The starting design is a 125-residue nanobody (VHH) directed at a redoxin domain-containing protein from Gemmatimonadota.

Target sequence: MALDRGDDHGRGRADRDLALGPEPGAGRGGRTARRSGGRGVRGLWRWALPLAAVPVLALLYWGLGQDQRRLPSALEGREAPAFRLANLYNPSDSVSLSDFEGKVVVLNYWASWCIPCIAEHPVLVRLRETYDPEEVALIGVLFQDRPENGMRFIEELGGEWPLVTDPGSLTAIEYGVYGVPETYFIGADGVVALRHDLAVTWELVERNVDSLIVVRDAAGPAGS

Starting design: EVQLLESGGGEVQPGGSLRLSCAASGFPLSLNLMSWYRQAPGKQREWVSTIKMSYKKRYAESVKGRFTISRDNAKNTLYLQMSSLRAEDTAVYYCAKINYANLDYYSDIDAADYWGQGTLVTVKP

Structure prediction before any mutation:
């Protein structure tokens, strides 16, 4: 069989070759450069849309990269808001942030209805067992939940650190907490170093707590 | 420095009551598990009671229902209210701070990292 792959490209180009209709083109006078006169403008215009799209796509791609950055809390670099809150298990016992002056404080907002709070809870248990509470205080603030539900959560999952209630979400409002889990890492100087608005990982906890201990120890005679 | 100072021991008749106190300094009670232990003459030191940071209370079987552990975080003081005392309760009673790495093993003697000097409770035969 002949290897005629049909170099029949069927290229309509040949058919788009000038409509050779028998135009009586004798009088096609002149340099009707109308099409050539528009050539530069029309030619450049044909590429303007694709070329303009490149910077738009680049900005969108750049924006996607920027959108992946976690926005810092308004409190990062500022003094942590004071509080005095009732203990979850003994409402006559109050816990104040000032009870932990000179310590690194990890302030965790949580709730019993919070699925990611369940996932992070083993990390908080490990934190409590890894660091001396004379140096690092973990504090849990129950967020928009009934005390009985919070107690049940701790009964099931364990946890031996100060747990407090936040009536009316007053401290959550001051800390800008609108959902859980959220974790604030507070230096020994009382300044918020980081707000983390996702479930914590051990690597995050270890890195931030160890860094804050180093900063505290380096403060020297100033004690700040 | 960490210090634990027990008080409130003494002599009592069978069926009597005593309240032991333990004044803690150098650390906040609110961040720690606290326990009572006791050592009768010629015997090994044994666990009596623990109060958790969740205010849950745990008791050795021999004292359950007769002893009540409590704490006052504002005074940094641990208490043991003893009632219905028996001759076998005669011992030196020790306040202890549980090491933060041993929270699950609070009933073991080795769980504690600091001890008080003890206070003697004598129940007359």
């Amino acid at each position: 069989m002949a290897l005629d792959r049909g170099d029949d490209h069927g290229r309509g180009r040949a058919d788009r070759d000038l409509a050779l209709g028998p135009e009586p083109g004798a009088g096609r006078g002149g340099r009707t450069a109308r099409r050539s006169g528009g050539r530069g403008v029309r030619g450049l215009w044909r590429w303007a849309l694709p070329l303009a799209a490149v910077p738009v796509l680049a900005l969108l791609y750049w924006g996607l990269g920027q959108d992946q950055r976690r926005l810092p809390s308004a409190l990062e670099g500022r003094e942590a808001p004071a509080f005095r809150l009732a203990n979850l298990y003994n409402p006559s016992d109050s816990v104040s942030l000032s009870d932990f002056e000179g310590k690194v404080v990890v302030l965790n907002y949580w709730a019993s209805w919070c699925i990611p709070c369940i996932a992070e809870h083993p990390v908080l248990v490990r934190l409590r067992e890894t660091y001396d509470p004379e140096e690092v205080a973990l504090i849990g603030v129950l967020f928009q939940d009934r005390p009985e539900n919070g107690m049940r959560f701790i009964e099931e999952l364990g946890g031996e650190w100060p747990l407090v209630t936040d009536p009316g979400s007053l401290t959550a409002i001051e800390y800008g907490v609108y959902g859980v889990p959220e974790t604030y890492f507070i230096g020994a100087d009382g300044v918020v170093a980081l707000r983390h608005d996702l479930a914590v990982t051990w690597e995050l906890v270890e890195r931030n707590v160890d860094s804050l201990i180093v900063v505290r120890d380096a403060a020297g005679p100033a004690g700040s | 420095e960490v210090q634990l100072l027990e008080s409130g021991g003494g002599e009592v008749q069978p069926g009597g009551s005593l309240r032991l106190s333990c004044a803690a300094s150098g650390f906040p009670l609110s961040l720690n598990l606290m326990s009572w232990y006791r050592q009768a003459p010629g015997k090994q030191r044994e666990w009596v009671s623990t109060i958790k940071m969740s205010y849950k209370k745990r008791y050795a079987e021999s004292v359950k229902g007769r002893f009540t552990i409590s704490r006052d975080n504002a005074k940094n003081t641990l208490y043991l209210q003893m009632s219905s005392l028996r001759a076998e309760d005669t011992a030196v009673y020790y306040c202890a701070k549980i090491n933060y790495a041993n929270l699950d093993y609070y009933s073991d003697i080795d769980a504690a990292d600091y001890w008080g000097q003890g206070t003697l409770v004598t129940v007359k035969p």

All three binding loops reach the target. In CDR1, Leu31 sits among target Phe100, Lys103, Pro133, Ala137 and Pro162. CDR2 lies against target Tyr89, Glu160 and Trp161, while CDR3 meets the stretch from target Arg128 to Pro133. Every complex here is a computed model, and every outcome a prediction rather than a measurement. Numbering is sequential along each chain, not by an antibody scheme, and residues belong to the binder unless marked as the target's.

## Mutant 1: positions 28 and 54

With p.Pro28Thr and p.Ser54Ile, predicted affinity increases over the starting design. Pro28 only grazes target Glu134, whereas Thr28 hydrogen-bonds to it through both backbone and side chain, offering donors that proline lacks. Ile54 brings a larger nonpolar group to target Tyr89, although this model lacks serine's backbone bond to target Glu160. Either change could be responsible, and both are carried forward.

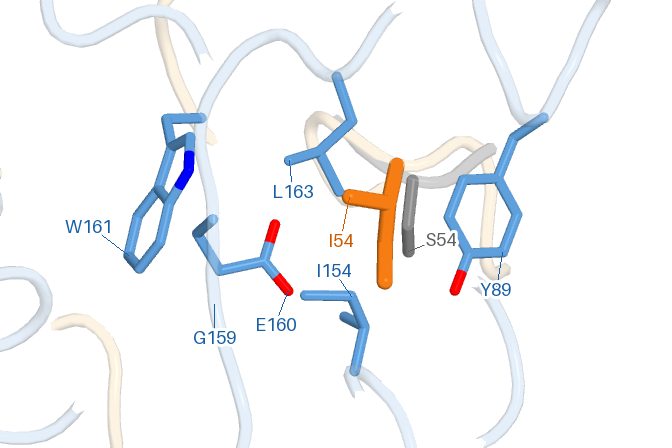
The p.Ser54Ile site, with the old side chain gray, the new one orange, and target residues including Tyr89, Glu160 and Leu163 blue. Throughout, dashed lines are the polar contacts of just the one model drawn; the description keeps to bonds found in a majority of the models.

## Mutant 2: position 27

The p.Phe27Asn mutant scores far below the best design so far. Phe27 rests against target Glu134, but with asparagine the binder cannot be placed reliably. That contact hardly explains so large a loss; the ring may also support the shape of CDR1.

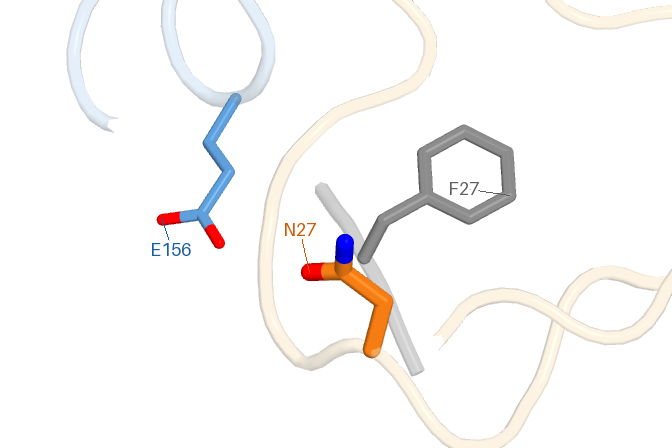
The p.Phe27Asn site and target Glu156, with the old binder overlaid on the new pose.

## Mutant 3: positions 31 and 52

Combining p.Leu31Tyr with p.Lys52Glu sharply decreases predicted affinity. No dependable pose emerges, so only the old contacts offer clues: tyrosine may crowd the leucine site between target Phe100 and Pro162, and glutamate may repel target Glu160, which Lys52 touches.

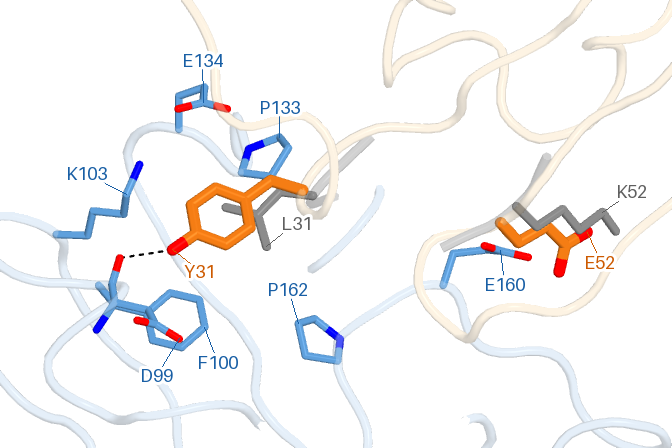
Changes p.Leu31Tyr and p.Lys52Glu, with target Phe100, Pro133, Glu160 and Pro162.

## Mutant 4: position 55

On introducing p.Tyr55Gly, the modelled interface improves greatly. Tyr55 lies against target Asn87, Tyr89 and Asn90 and hydrogen-bonds to target Asp93; glycine scarcely reaches this surface. Elsewhere, Thr28 trades its side-chain bond to target Glu134 for one to target Lys103 and meets target Phe100. Removing the ring may relieve strain and let the binder settle differently. Gly55 is kept.

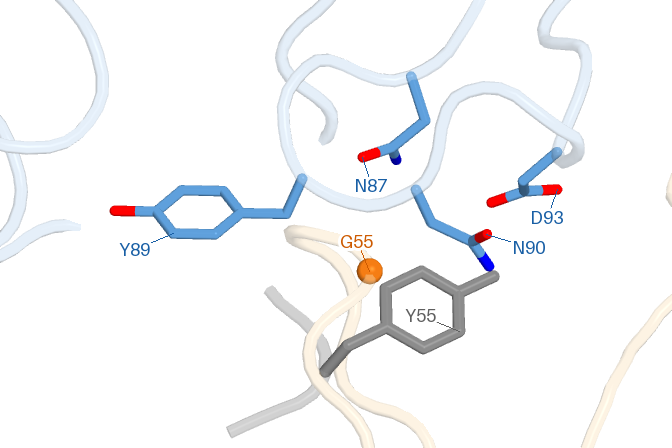
Change p.Tyr55Gly beside target Asn87, Tyr89, Asn90 and Asp93.

## Mutant 5: position 31

Predicted affinity decreases steeply with p.Leu31Glu. Glutamate retains most of leucine's neighbours and forms a salt bridge with target Arg128, but loses target Lys103. Burying a charge among largely nonpolar residues probably costs more than the bridge repays.

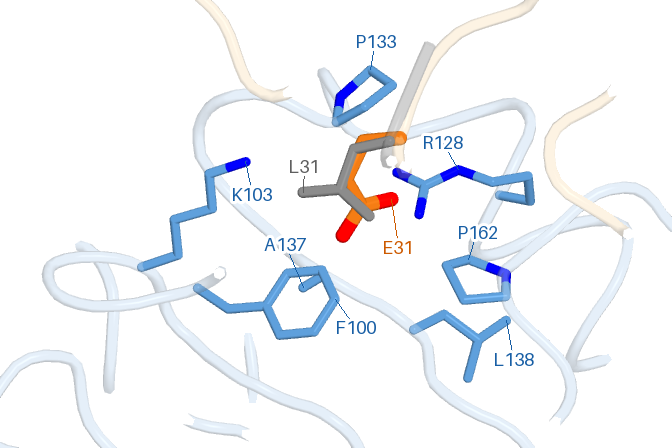
Change p.Leu31Glu among target Phe100, Arg128, Pro133 and Pro162.

## Mutant 6: positions 52 and 100

Together, p.Lys52His and p.Tyr100His score far below the best design so far. His52 hydrogen-bonds to target Glu160 and His100 to target Arg128. However, Met53 and Ile54 lose their backbone bonds to target Glu160, and Leu33 loses contact with it, suggesting that the new bonds are poor compensation for a loosened CDR2.

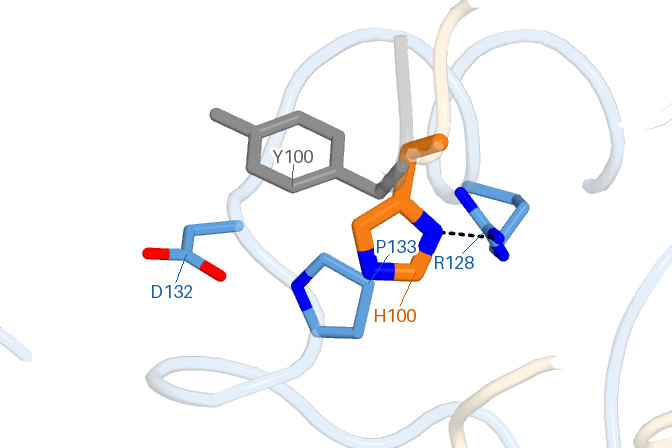
Change p.Tyr100His with target Arg128, Asp132 and Pro133.

## Mutant 7: positions 27 and 31

With p.Phe27Gln and p.Leu31Tyr, the modelled interface deteriorates severely. Gln27 still touches target Glu134, and Tyr31 adds hydrogen bonds to target Arg128 and the backbone of target Leu138. Thr28, though, loses its backbone bond to target Glu134. Either change might distort CDR1.

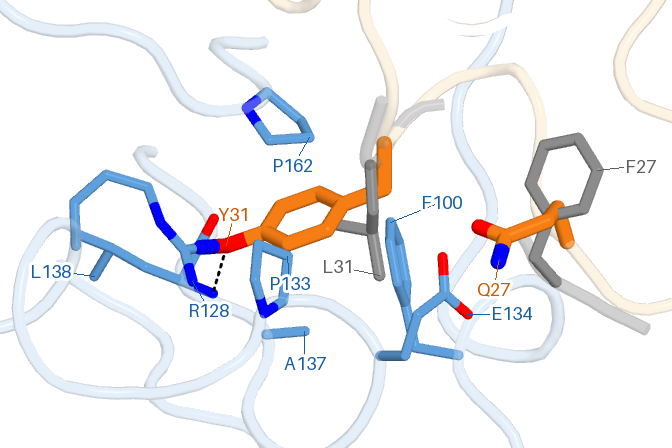
Changes p.Leu31Tyr and p.Phe27Gln, with target Phe100, Arg128, Glu134 and Leu138.

## Mutant 8: positions 33 and 57

The pair p.Leu33Phe and p.Lys57Thr scores above the best design so far and is carried forward. Phe33, like leucine, lies against target Glu160, while position 57 remains at the fringe of target Asn90. Met53 gains contact with target Pro162, and Gly55 a backbone bond to target Asn90, which suggests a better-seated CDR2.

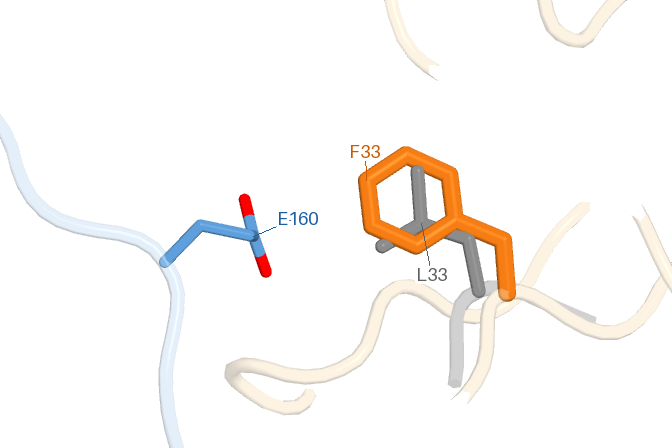
Change p.Leu33Phe beside target Glu160.

## Mutant 9: positions 33 and 54

Introducing p.Phe33Arg and p.Ile54Tyr decreases predicted affinity. Arg33 replaces ring packing with a salt bridge to target Glu160. Tyr54 bonds backbone to backbone with target Tyr89, but isoleucine's backbone bonds to target Asn87 and Glu160 disappear, as does that of Gly55 to target Asn90. This rearrangement may outweigh the added charge pairing.

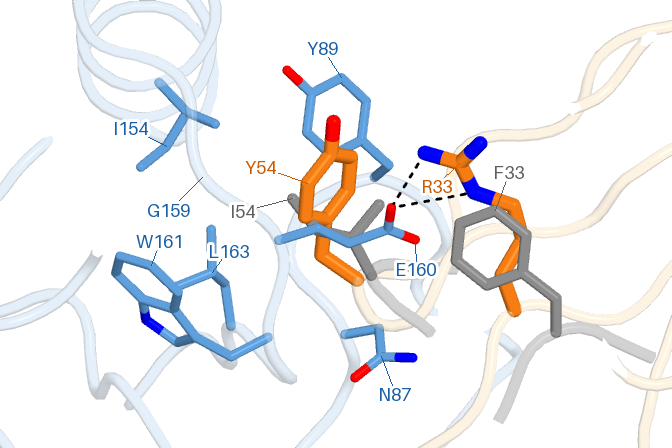
Changes p.Ile54Tyr and p.Phe33Arg, with target Asn87, Tyr89, Ile154 and Glu160.

## Mutant 10: position 33

The reversion p.Phe33Leu scores below the best design so far. Both residues touch target Glu160, but with leucine present, Met53 no longer reaches target Pro162. Because Thr57 stays, this isolates a benefit of Phe33, whose broader side chain may help position Met53.

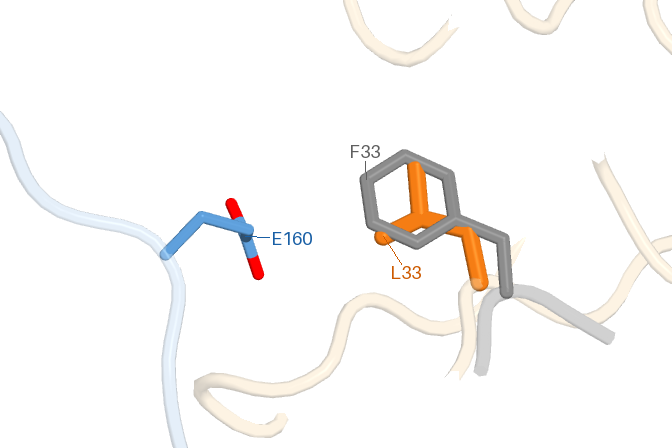
Change p.Phe33Leu beside target Glu160.

## Mutant 11: positions 54 and 103

Under p.Ile54Ser and p.Leu103Tyr, the modelled interface deteriorates. Serine adds a hydrogen bond to target Glu160 but gives up packing against target Tyr89 and Leu163. Leu103 has no stable partner and Tyr103 merely brushes target Arg128, so position 54 seems the likelier cause.

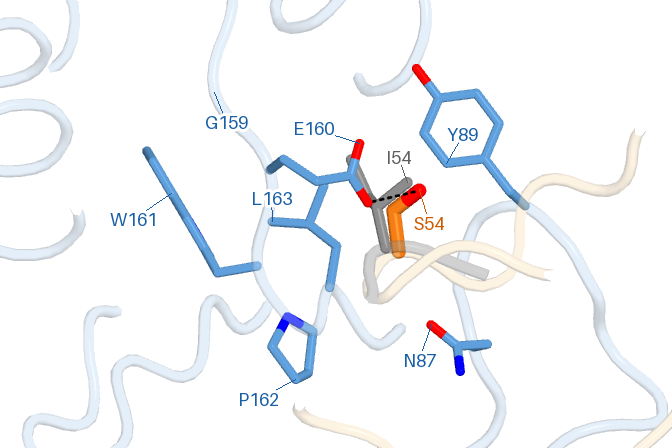
Change p.Ile54Ser with target Asn87, Tyr89, Glu160 and Leu163.

## Mutant 12: position 54

On its own, p.Ile54Ser also decreases predicted affinity. Serine keeps the backbone bonds to target Asn87 and Glu160 and adds a side-chain bond to the latter. Packing against target Glu160 and Leu163 is lost, however, implying that isoleucine's nonpolar bulk is worth more here than a hydroxyl.

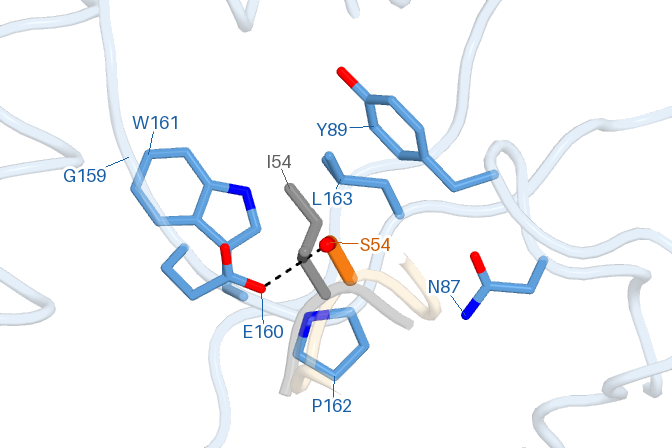
Change p.Ile54Ser amid target Tyr89, Glu160, Pro162 and Leu163.

## Mutant 13: positions 30 and 54

When p.Ser30Arg accompanies p.Ile54Ser, the mutant scores far below the best design so far. Ser30 hardly engages the target, whereas arginine reaches target Ser94, Val95 and Phe100 and forms a salt bridge with target Asp99. The binder shifts, and Met53 loses its backbone bond to target Glu160. The loss exceeds that from Ser54 alone, so arginine may gain its contacts by displacing the binder.

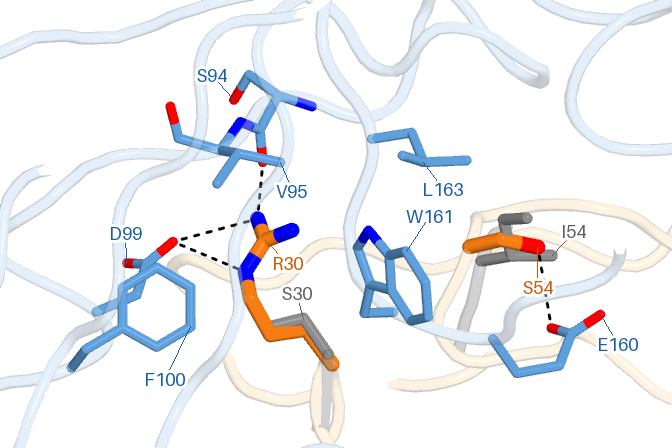
Changes p.Ile54Ser and p.Ser30Arg, with target Ser94, Asp99, Phe100 and Glu160.

## Mutant 14: positions 53 and 56

Changes p.Met53Gln and p.Lys56Trp bring a large decrease in predicted affinity. The more polar Gln53 loses target Pro162, and neither it nor Ile54 retains a backbone bond to target Glu160. Trp56 still touches target Tyr89 but cannot reproduce lysine's salt bridge with target Glu155. This mutant alone cannot apportion the loss.

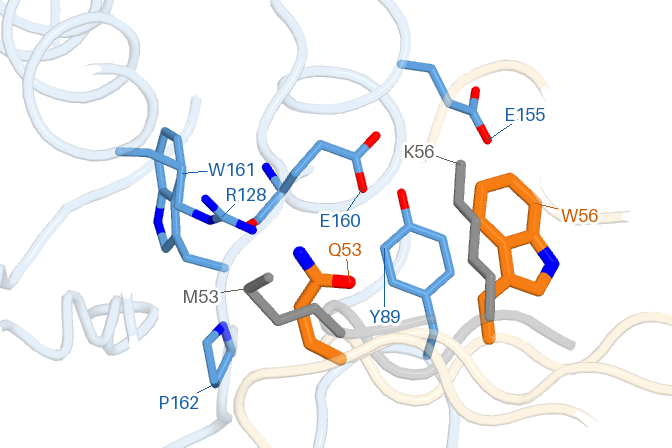
Changes p.Met53Gln and p.Lys56Trp, with target Tyr89, Glu155, Glu160 and Pro162.

## Mutant 15: positions 54 and 55

With p.Ile54Ser and p.Gly55Phe, the modelled interface deteriorates greatly. Phe55 lies against target Asn90 and Asp93, but the backbone bonds from position 55 to target Asn90 and from Met53 to target Glu160 vanish. Since Ser54 alone costs less, a ring at position 55 again appears to hinder the seating of CDR2.

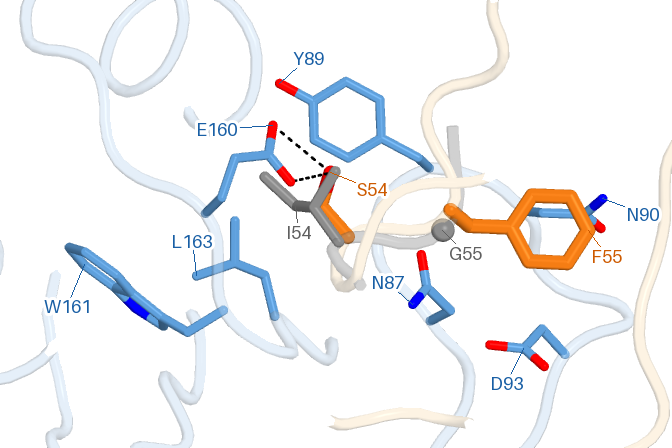
Changes p.Ile54Ser and p.Gly55Phe, with target Tyr89, Asn90, Asp93 and Glu160.

## Mutant 16: position 56

After p.Lys56Asn, predicted affinity is essentially unchanged, and the best design so far keeps Lys56. Asparagine preserves contact with target Tyr89 without the salt bridge to target Glu155. The bridge thus seems dispensable, pointing to Gln53 or tryptophan's bulk as the problem in mutant 14.

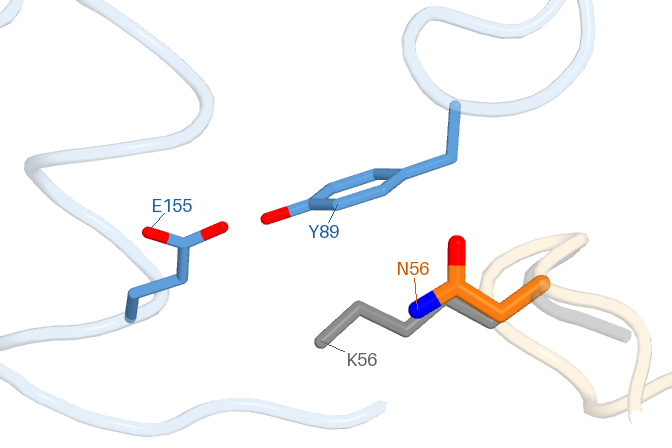
Change p.Lys56Asn with target Tyr89 and Glu155.

## What the target wants from a binder

The best design overall is mutant 8, which carries p.Pro28Thr, p.Leu33Phe, p.Ser54Ile, p.Tyr55Gly and p.Lys57Thr. It scores far above the start, and its interface is predicted with confidence.

Final design: EVQLLESGGGEVQPGGSLRLSCAASGFTLSLNFMSWYRQAPGKQREWVSTIKMIGKTRYAESVKGRFTISRDNAKNTLYLQMSSLRAEDTAVYYCAKINYANLDYYSDIDAADYWGQGTLVTVKP

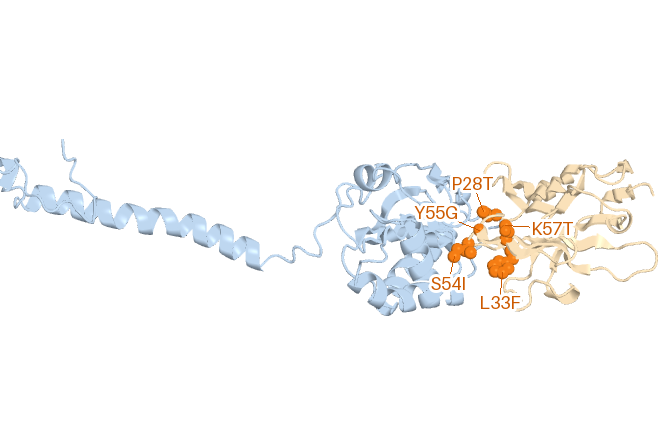
The final complex, with the target pale blue, the binder pale orange, and side chains that differ from the start as orange spheres.

The predictions favor two anchors. In CDR1, nonpolar Leu31 fills the site lined by target Phe100, Pro133, Ala137 and Pro162. Phe27 is best retained, perhaps for loop shape, and Thr28 supplies hydrogen bonds to target Lys103 and Glu134, though it is never tested alone.

Around target Glu160, the models favor packing and backbone hydrogen bonds: aromatic Phe33, branched nonpolar Ile54 and minimal Gly55. Met53 extends this anchor to target Trp161 and Pro162, although its separate contribution is unresolved. Position 56 tolerates asparagine, and Thr57 has no demonstrated role.

The predictions disfavor an acid at position 31, asparagine at 27, serine at 54, aromatic rings at 55 and probably arginine at 30. New salt bridges and side-chain hydrogen bonds repeatedly appear in lower-scoring mutants, so they seem a poor trade for anything that disturbs either anchor.